Student: The target is RNA 2',3'-cyclic phosphodiesterase from Dactylosporangium: MRLFIAAYLPEEAERHFAAMVGTLAVARPMPEGQSLRLVPAAQWHMTLAFIGDVEDERRDDAVEVLEALPQIVPRVRIRGGGRFGRGKFTTLVAKVDGDVAPLGDAVRKLLKKRKLPFDHRPLQPHVTIARPGDRLPGADLAADLEVLRAYEGPEWPVDDVRLMKSELGPRPTYEMLATTREPR

The starting minibinder is: NDDDDDEEYNKLIDKFFPEAKKYLEENGVTNATEKQIEDVMELYLDDIFEFGIGMGIEALLKAILKEFQ

Here is the predicted structure of the unmutated complex.
């Protein structure tokens, strides 16, 4: 199974972000057979750790990482955005402002303690919006980038950290295996 | 715009392209154009960025090979 650990947006932050995303050219309905690869709102997340492919028997070890996570609840907001990559690999992102490094470090320390693999690259806290590549006209891309650069969302506490299972491929599906969020 | 060409993401793309091309050639796909390889890489862009070259690369390369078979 392919695993990652990510933070998810609470309802107020998700609604505020969705209102902004809805104004973008990348959110425009496309003719049938065309796509700007807009990420569905339910899939918006900030990755804290990429675990990768592990044997199915390692699922419970990964759930225990979430259960053992210390009470590190940074306050963050989406502020600004831009693009990653170039040409056909252009990806629109929003930047996450706030001190997530202690939470990311705690997750990775627990993964190491459990001898679970993970990507050691430094975190660049972000939320992926769309992957238009070179299919969005340059004027529309420039307009969307200006909207993203100016965006500032509400502040929230990072208290919804999830263990996620993903499928490899162009249209990924995600299954939540565990969450730090208590029922309210 | 400096944010438009994030250095780490560009490095991953540039490193992954020759790995994908080599794997395709080793597995009998010797006539794939640069455009065809790039188009398939764009479909798997999340997997390239999330796992990098060092983790899960074989599963990713196999998935890319299937797009040509």
């Amino acid at each position: 199974m392919r695993l990652f650990i990510a933070a998810y947006l609470p309802e107020e932050a998700e609604r505020h972000f969705a209102a902004m995303v809805g104004t973008l050219a990348v959110a425009r309905p496309m003719p049938e057979g065309q796509s700007l690869r807009l990420v569905p709102a339910a899939q918006w997340h900030m990755t804290l750790a990429f675990i990768g492919d592990v044997e199915d028997e390692r699922r419970d070890d990964a759930v225990e990482v979430l259960e053992a996570l210390p009470q590190i609840v940074p306050r963050v907001r989406i502020r600004g955005g831009g693009r990653f990559g170039r040409g056909k690999f252009t990806t629109l992102v929003a930047k996450v402002d706030g001190d997530v490094a202690p939470l990311g470090d705690a997750v990775r320390k627990l993964l190491k303690k459990r001898k679970l693999p993970f990507d050691h690259r430094p975190l660049q806290p972000h939320v992926t919006i769309a992957r238009p590549g070179d299919r969005l006209p340059g004027a529309d891309l420039a307009a969307d980038l200006e909207v993203l650069r100016a965006y500032e969302g509400p502040e929230w506490p990072v208290d919804d950290v999830r263990l996620m299972k993903s499928e490899l491929g162009p249209r990924p599906t995600y299954e939540m295996l565990a969450t730090t969020r208590e029922p309210r | 715009n400096d944010d438009d060409d994030d250095e780490e993401y560009n490095k991953l793309i540039d490193k992954f392209f020759p790995e994908a091309k080599k794997y395709l050639e080793e597995n009998g796909v010797t006539n794939a154009t640069e455009k065809q390889i790039e188009d398939v890489m764009e479909l798997y862009l999340d997997d390239i960025f999330e796992f990098g070259i060092g983790m899960g690369i074989e599963a990713l390369l196999k998935a890319i090979l299937k797009e040509f078979q």

All structures and binding effects here are model predictions, not experimental findings.

How does a candidate with the binder replacements D5M, Y9F, L12S and K35D rank against the start?

Tutor: Above it in predicted binding, so it becomes the current lead. M5 rests against target F84, Q124 and H126, where D5 made little contact. F9 keeps target F84 and adds G85, while S12 hydrogen-bonds to target R121. D35 turns a like-charge encounter with target K88 into a salt bridge, though binder E38 loses its own. Any of the four could contribute.

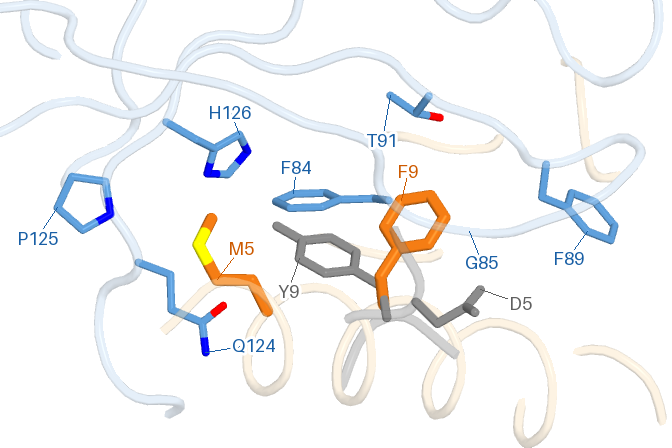
D5M and Y9F near target F84, G85, Q124 and H126, with old side chains overlaid in gray, new ones in orange and target residues in blue. Throughout, dashed lines are the polar contacts of just the one model drawn; only those that persist from model to model count as bonds in the text.

Student: Any binding benefit from E50D?

Tutor: No predicted benefit, no harm, so the lead stays. Both acids lie against target F50, suggesting that this contact tolerates a shorter side chain.

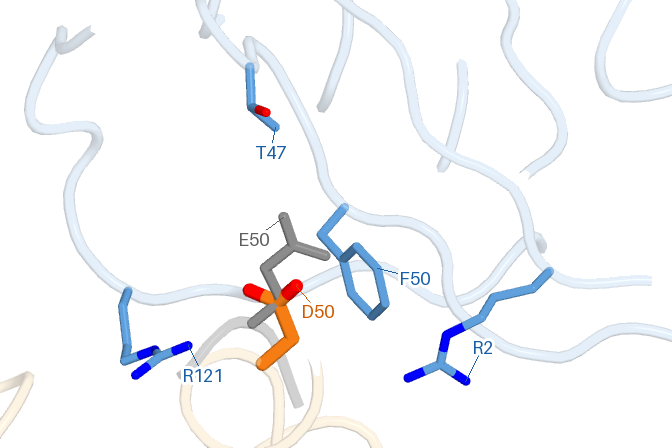
E50D beside target T47 and F50.

Student: Is N10Y with A59R an upgrade?

Tutor: No, a predicted downgrade. Both positions previously only grazed the target. Y10 now meets target G85 and R86, and R59 salt-bridges target D53 and touches L168. Binder A63 loses target L168, but the contacts don't clearly explain the decline.

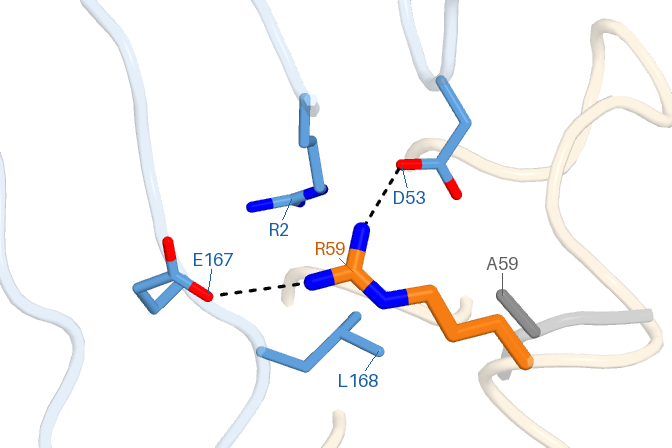
A59R near target D53 and L168.

Student: Does F9V with E38A bind more tightly or more loosely than the current lead?

Tutor: More loosely, by prediction. V9 keeps target F84 but loses G85, while A38 still touches target F89. Valine may fill the space less well than a ring, though removing the acid could also matter.

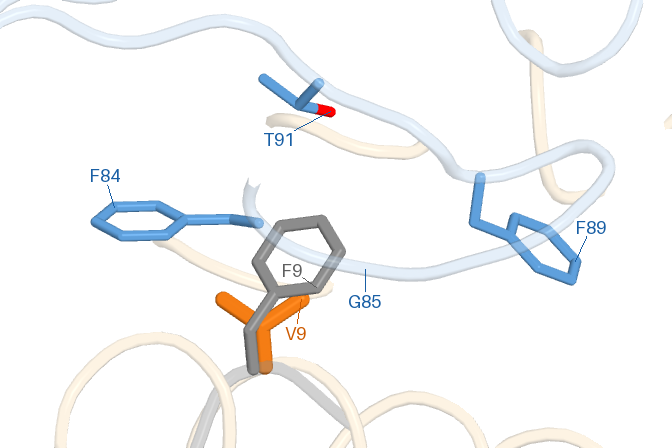
F9V beside target F84 and G85.

Student: Evaluate D35E with E42Q: better binder, worse binder, or equivalent?

Tutor: Equivalent as modelled, so neither is kept. E35 preserves the salt bridge to target K88. Q42 gives up bridges to target R37 and R135 but hydrogen-bonds to the R131 backbone, so charge at binder position 42 looks dispensable.

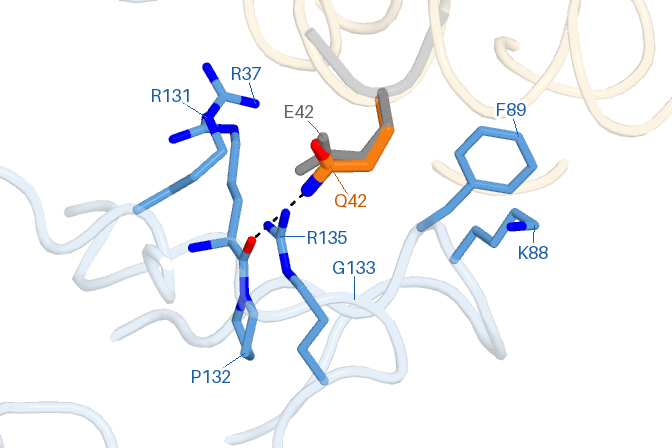
E42Q among target R37, R131 and R135.

Student: Where does F9Y with F51M rank?

Tutor: Level with the current lead in the predictions, so nothing changes. Y9 adds hydrogen bonds to target T91 and the F89 backbone, and M51 keeps target R2 while adding F50. Binder Y44 and A63 lose target L168, perhaps offsetting those gains.

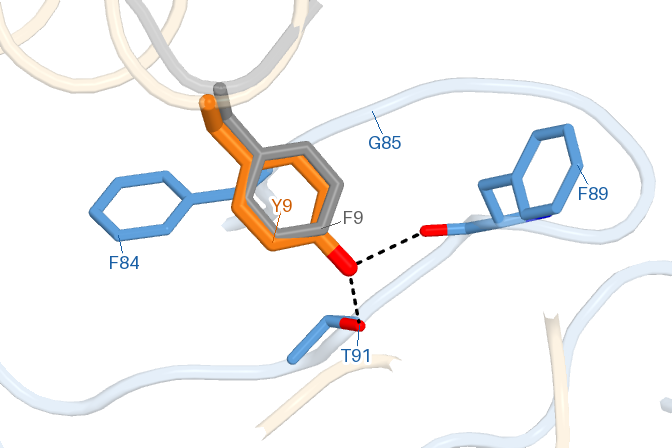
F9Y near target F84, F89 and T91.

Student: Any benefit from M5D, M41L, Y44Q and F51W together?

Tutor: None. They're a large predicted liability. D5 loses target H126 and the backbone hydrogen bond with Q124. Q44 only skims the target's L168–P170 loop, which tyrosine covered. L41 retains target F89, and W51 moves from target R2 to F50 and G52. Lost hydrophobic packing at binder positions 5 and 44 is a plausible cause, but isn't isolated.

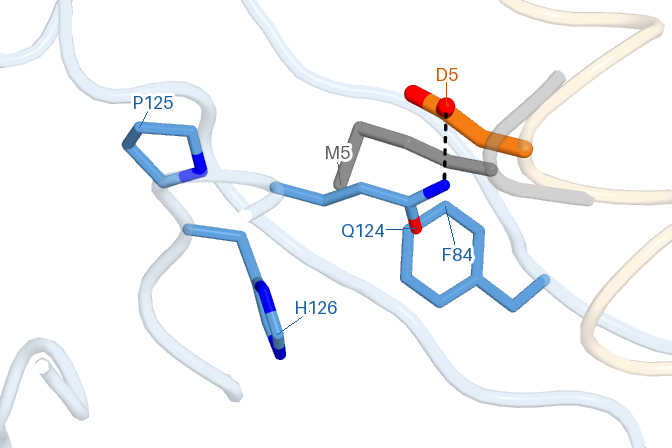
M5D beside target F84, Q124 and H126.

Student: Is D6F with F9H an upgrade?

Tutor: No, a computed downgrade. F6 touches target F84 but sacrifices the aspartate's salt bridge to R86 and hydrogen bond to the G85 backbone. The smaller, more polar H9 also loses target G85. Either replacement could weaken the hold on this loop.

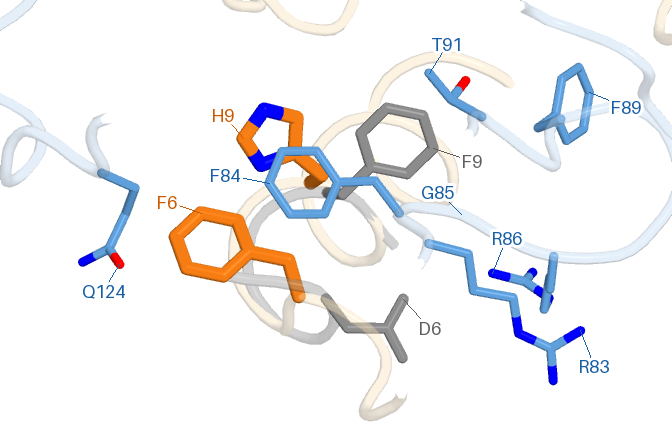
D6F and F9H near target F84, G85 and R86.

Student: Is binding tighter or looser with D2E, M41Y, L45M and F49W?

Tutor: It's predicted to be far looser. E2 loses the salt bridge to target K95. Y41 and M45 keep target F89, M45 adds R131, and W49 reaches target F84 and H126. Binder M5 loses its backbone hydrogen bond with target Q124, so the tryptophan may crowd that patch, though the blame can't be divided.

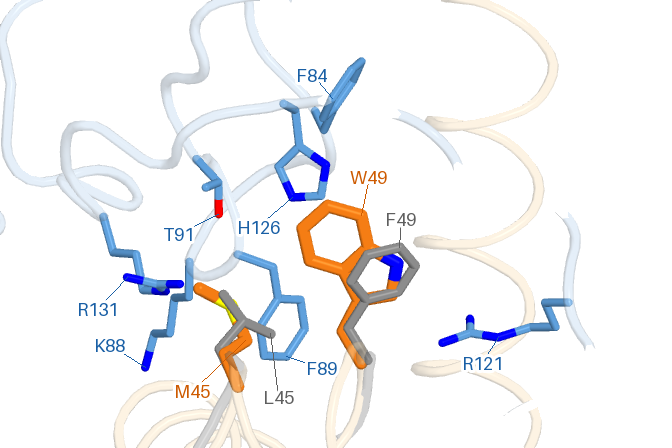
L45M and F49W among target F84, F89, H126 and R131.

Student: How would you evaluate E38Y with D47Q?

Tutor: Equivalent in predicted binding, and the lead stands. Y38 still touches target F89. Q47 exchanges its salt bridge with target R2 for packing there and a hydrogen bond to the G169 backbone, possibly an even trade.

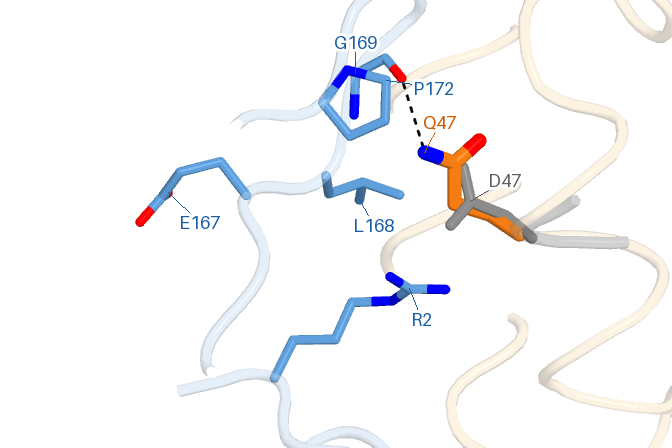
D47Q near target R2, L168 and G169.

Student: How does the candidate with D46S and I53P rank?

Tutor: Above the current lead in the predictions, and it takes over. S46 gives up the salt bridge to target R131, and P53 only brushes target R121. Elsewhere, binder F9 gains target T91 and binder F49 gains target F84. Proline restricts the backbone and might settle the binder's loop, but the direct contacts don't explain the gain.

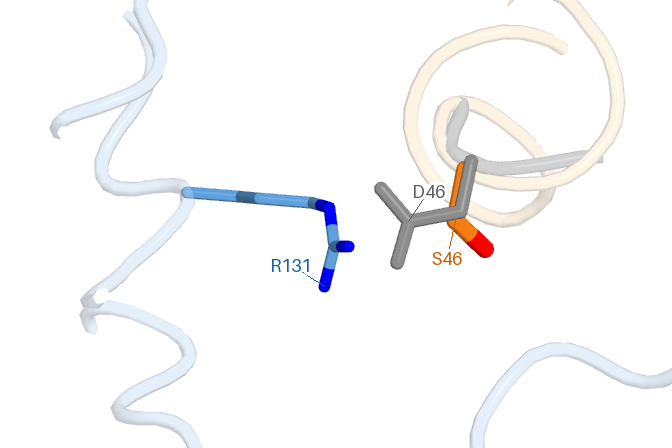
D46S beside target R131.

Student: Any benefit from E42N with F51M?

Tutor: Yes, a predicted benefit, and both carry forward. N42 trades salt bridges with target R37 and R135 for hydrogen bonds to R37 and the K88 and R131 backbones. Binder D35 and E38 also close onto target K88. M51 loses most of the phenylalanine's packing and was part of a neutral pair earlier, so the short amide seems the likelier contributor.

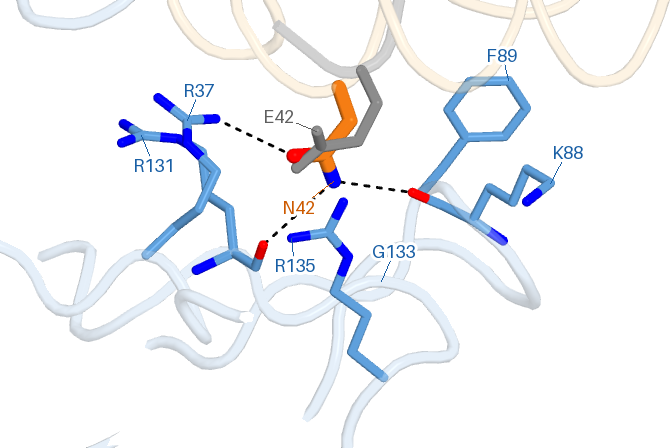
E42N among target R37, K88 and R131.

Student: Is Y44Q with E67D an upgrade?

Tutor: No, a severe predicted downgrade. Y44 lay against target L168 and G169, while E67 hardly reached target P170. This candidate can't be placed reliably, so its contacts are unknown. Both candidates containing Y44Q fare badly, which points toward the lost ring without proving it.

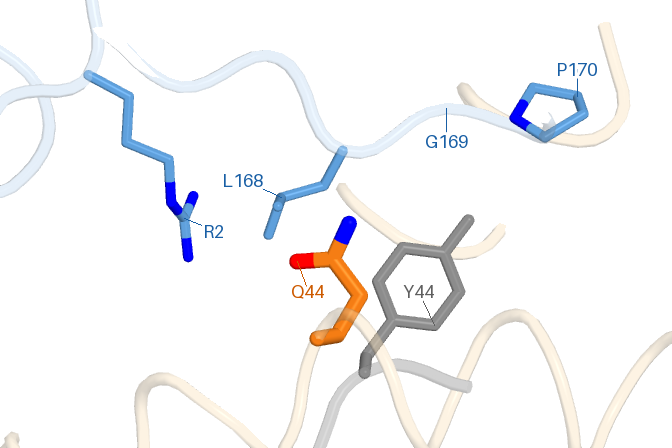
Y44Q with target L168, G169 and P170.

Student: Does F49V bind more tightly or more loosely?

Tutor: More tightly, as modelled, making it the current lead. The hydrogen bond to target R121 survives because it uses the binder's backbone. Binder F9 regains target T91, a contact missing from the previous lead, so a smaller side chain may let the neighboring helix settle.

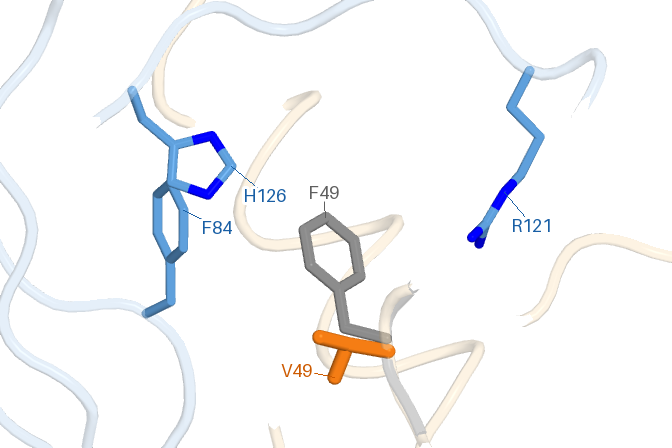
F49V near target F84, R121 and H126.

Student: Evaluate E50K with A63F: better, worse, or equivalent?

Tutor: A far worse binder, by prediction. K50 still touches target F50 but loses the hydrogen bond to T47, while F63 meets target L168 as alanine did. Binder M5, M51 and P53 each lose a contact. Positive charge near the target's arginines, added bulk at position 63, or both could be responsible.

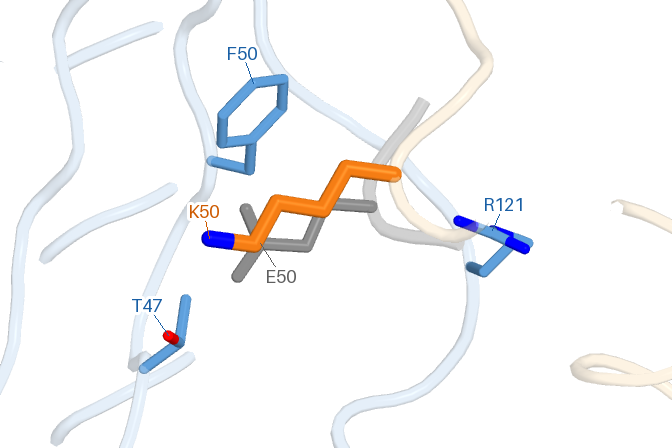
E50K beside target T47, F50 and R121.

Student: Where does L45F with S46D rank?

Tutor: Far below the current lead in predicted binding. F45 keeps target F89 and R131 and adds T91, and D46 restores the R131 salt bridge. However, binder F9 loses target T91, binder E8 loses its bridge to target R121, and binder E38 leaves target K88. The new ring may compete with F9, although the aspartate could also hurt.

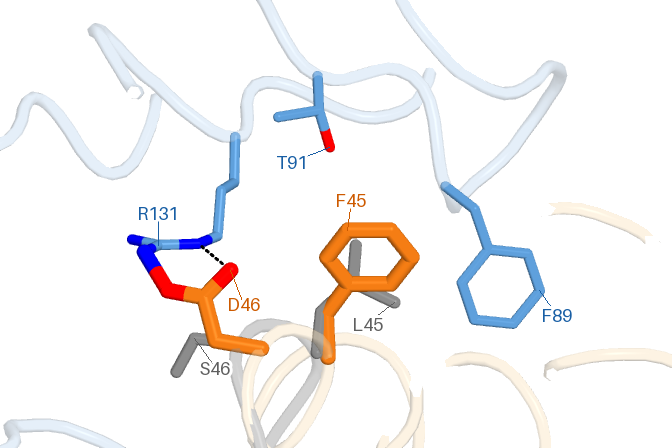
L45F and S46D near target F89, T91 and R131.

Student: Which design is best overall?

Tutor: The lead that gained F49V, predicted to bind far better than the start. It carries D5M, Y9F, L12S, K35D, E42N, D46S, F49V, F51M and I53P.

Its sequence is: NDDDMDEEFNKSIDKFFPEAKKYLEENGVTNATEDQIEDVMNLYLSDIVEMGPGMGIEALLKAILKEFQ

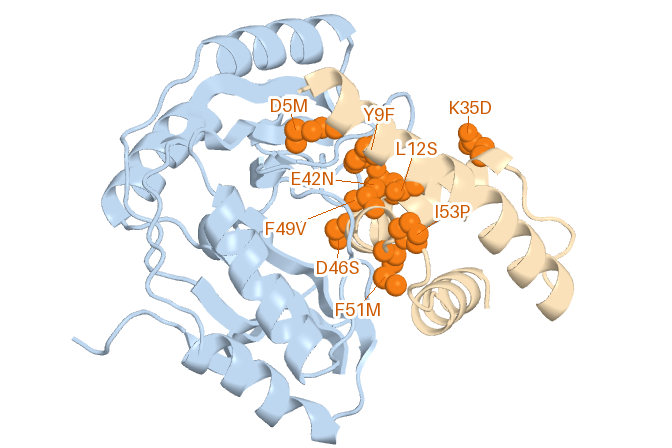
The final complex, with the target pale blue, the binder pale orange and side chains that differ from the start as orange spheres.

Student: What does this target want from a binder?

Tutor: The predictions favor hydrophobic packing bordered by acids. Binder M5 and a phenylalanine or tyrosine at position 9 cover target F84. Binder I13, M41 and L45 surround target F89, and the aromatic Y44 lies along the target's L168–P170 loop. Among the binder's acids, D2 pairs with target K95, E8 with target R121, and D35 and D39 with target K88, while either acid serves at position 50.

Not every target arginine needs a salt bridge: the favored design has neutral N42 and S46, along with a compact valine at 49 and proline at 53. The predictions argue against glutamine at 44, valine or histidine at 9, lysine at 50, and bulkier rings at 45, 49 or 63. Those warnings come from combined replacements, and F49V is the only gain traced to a single change.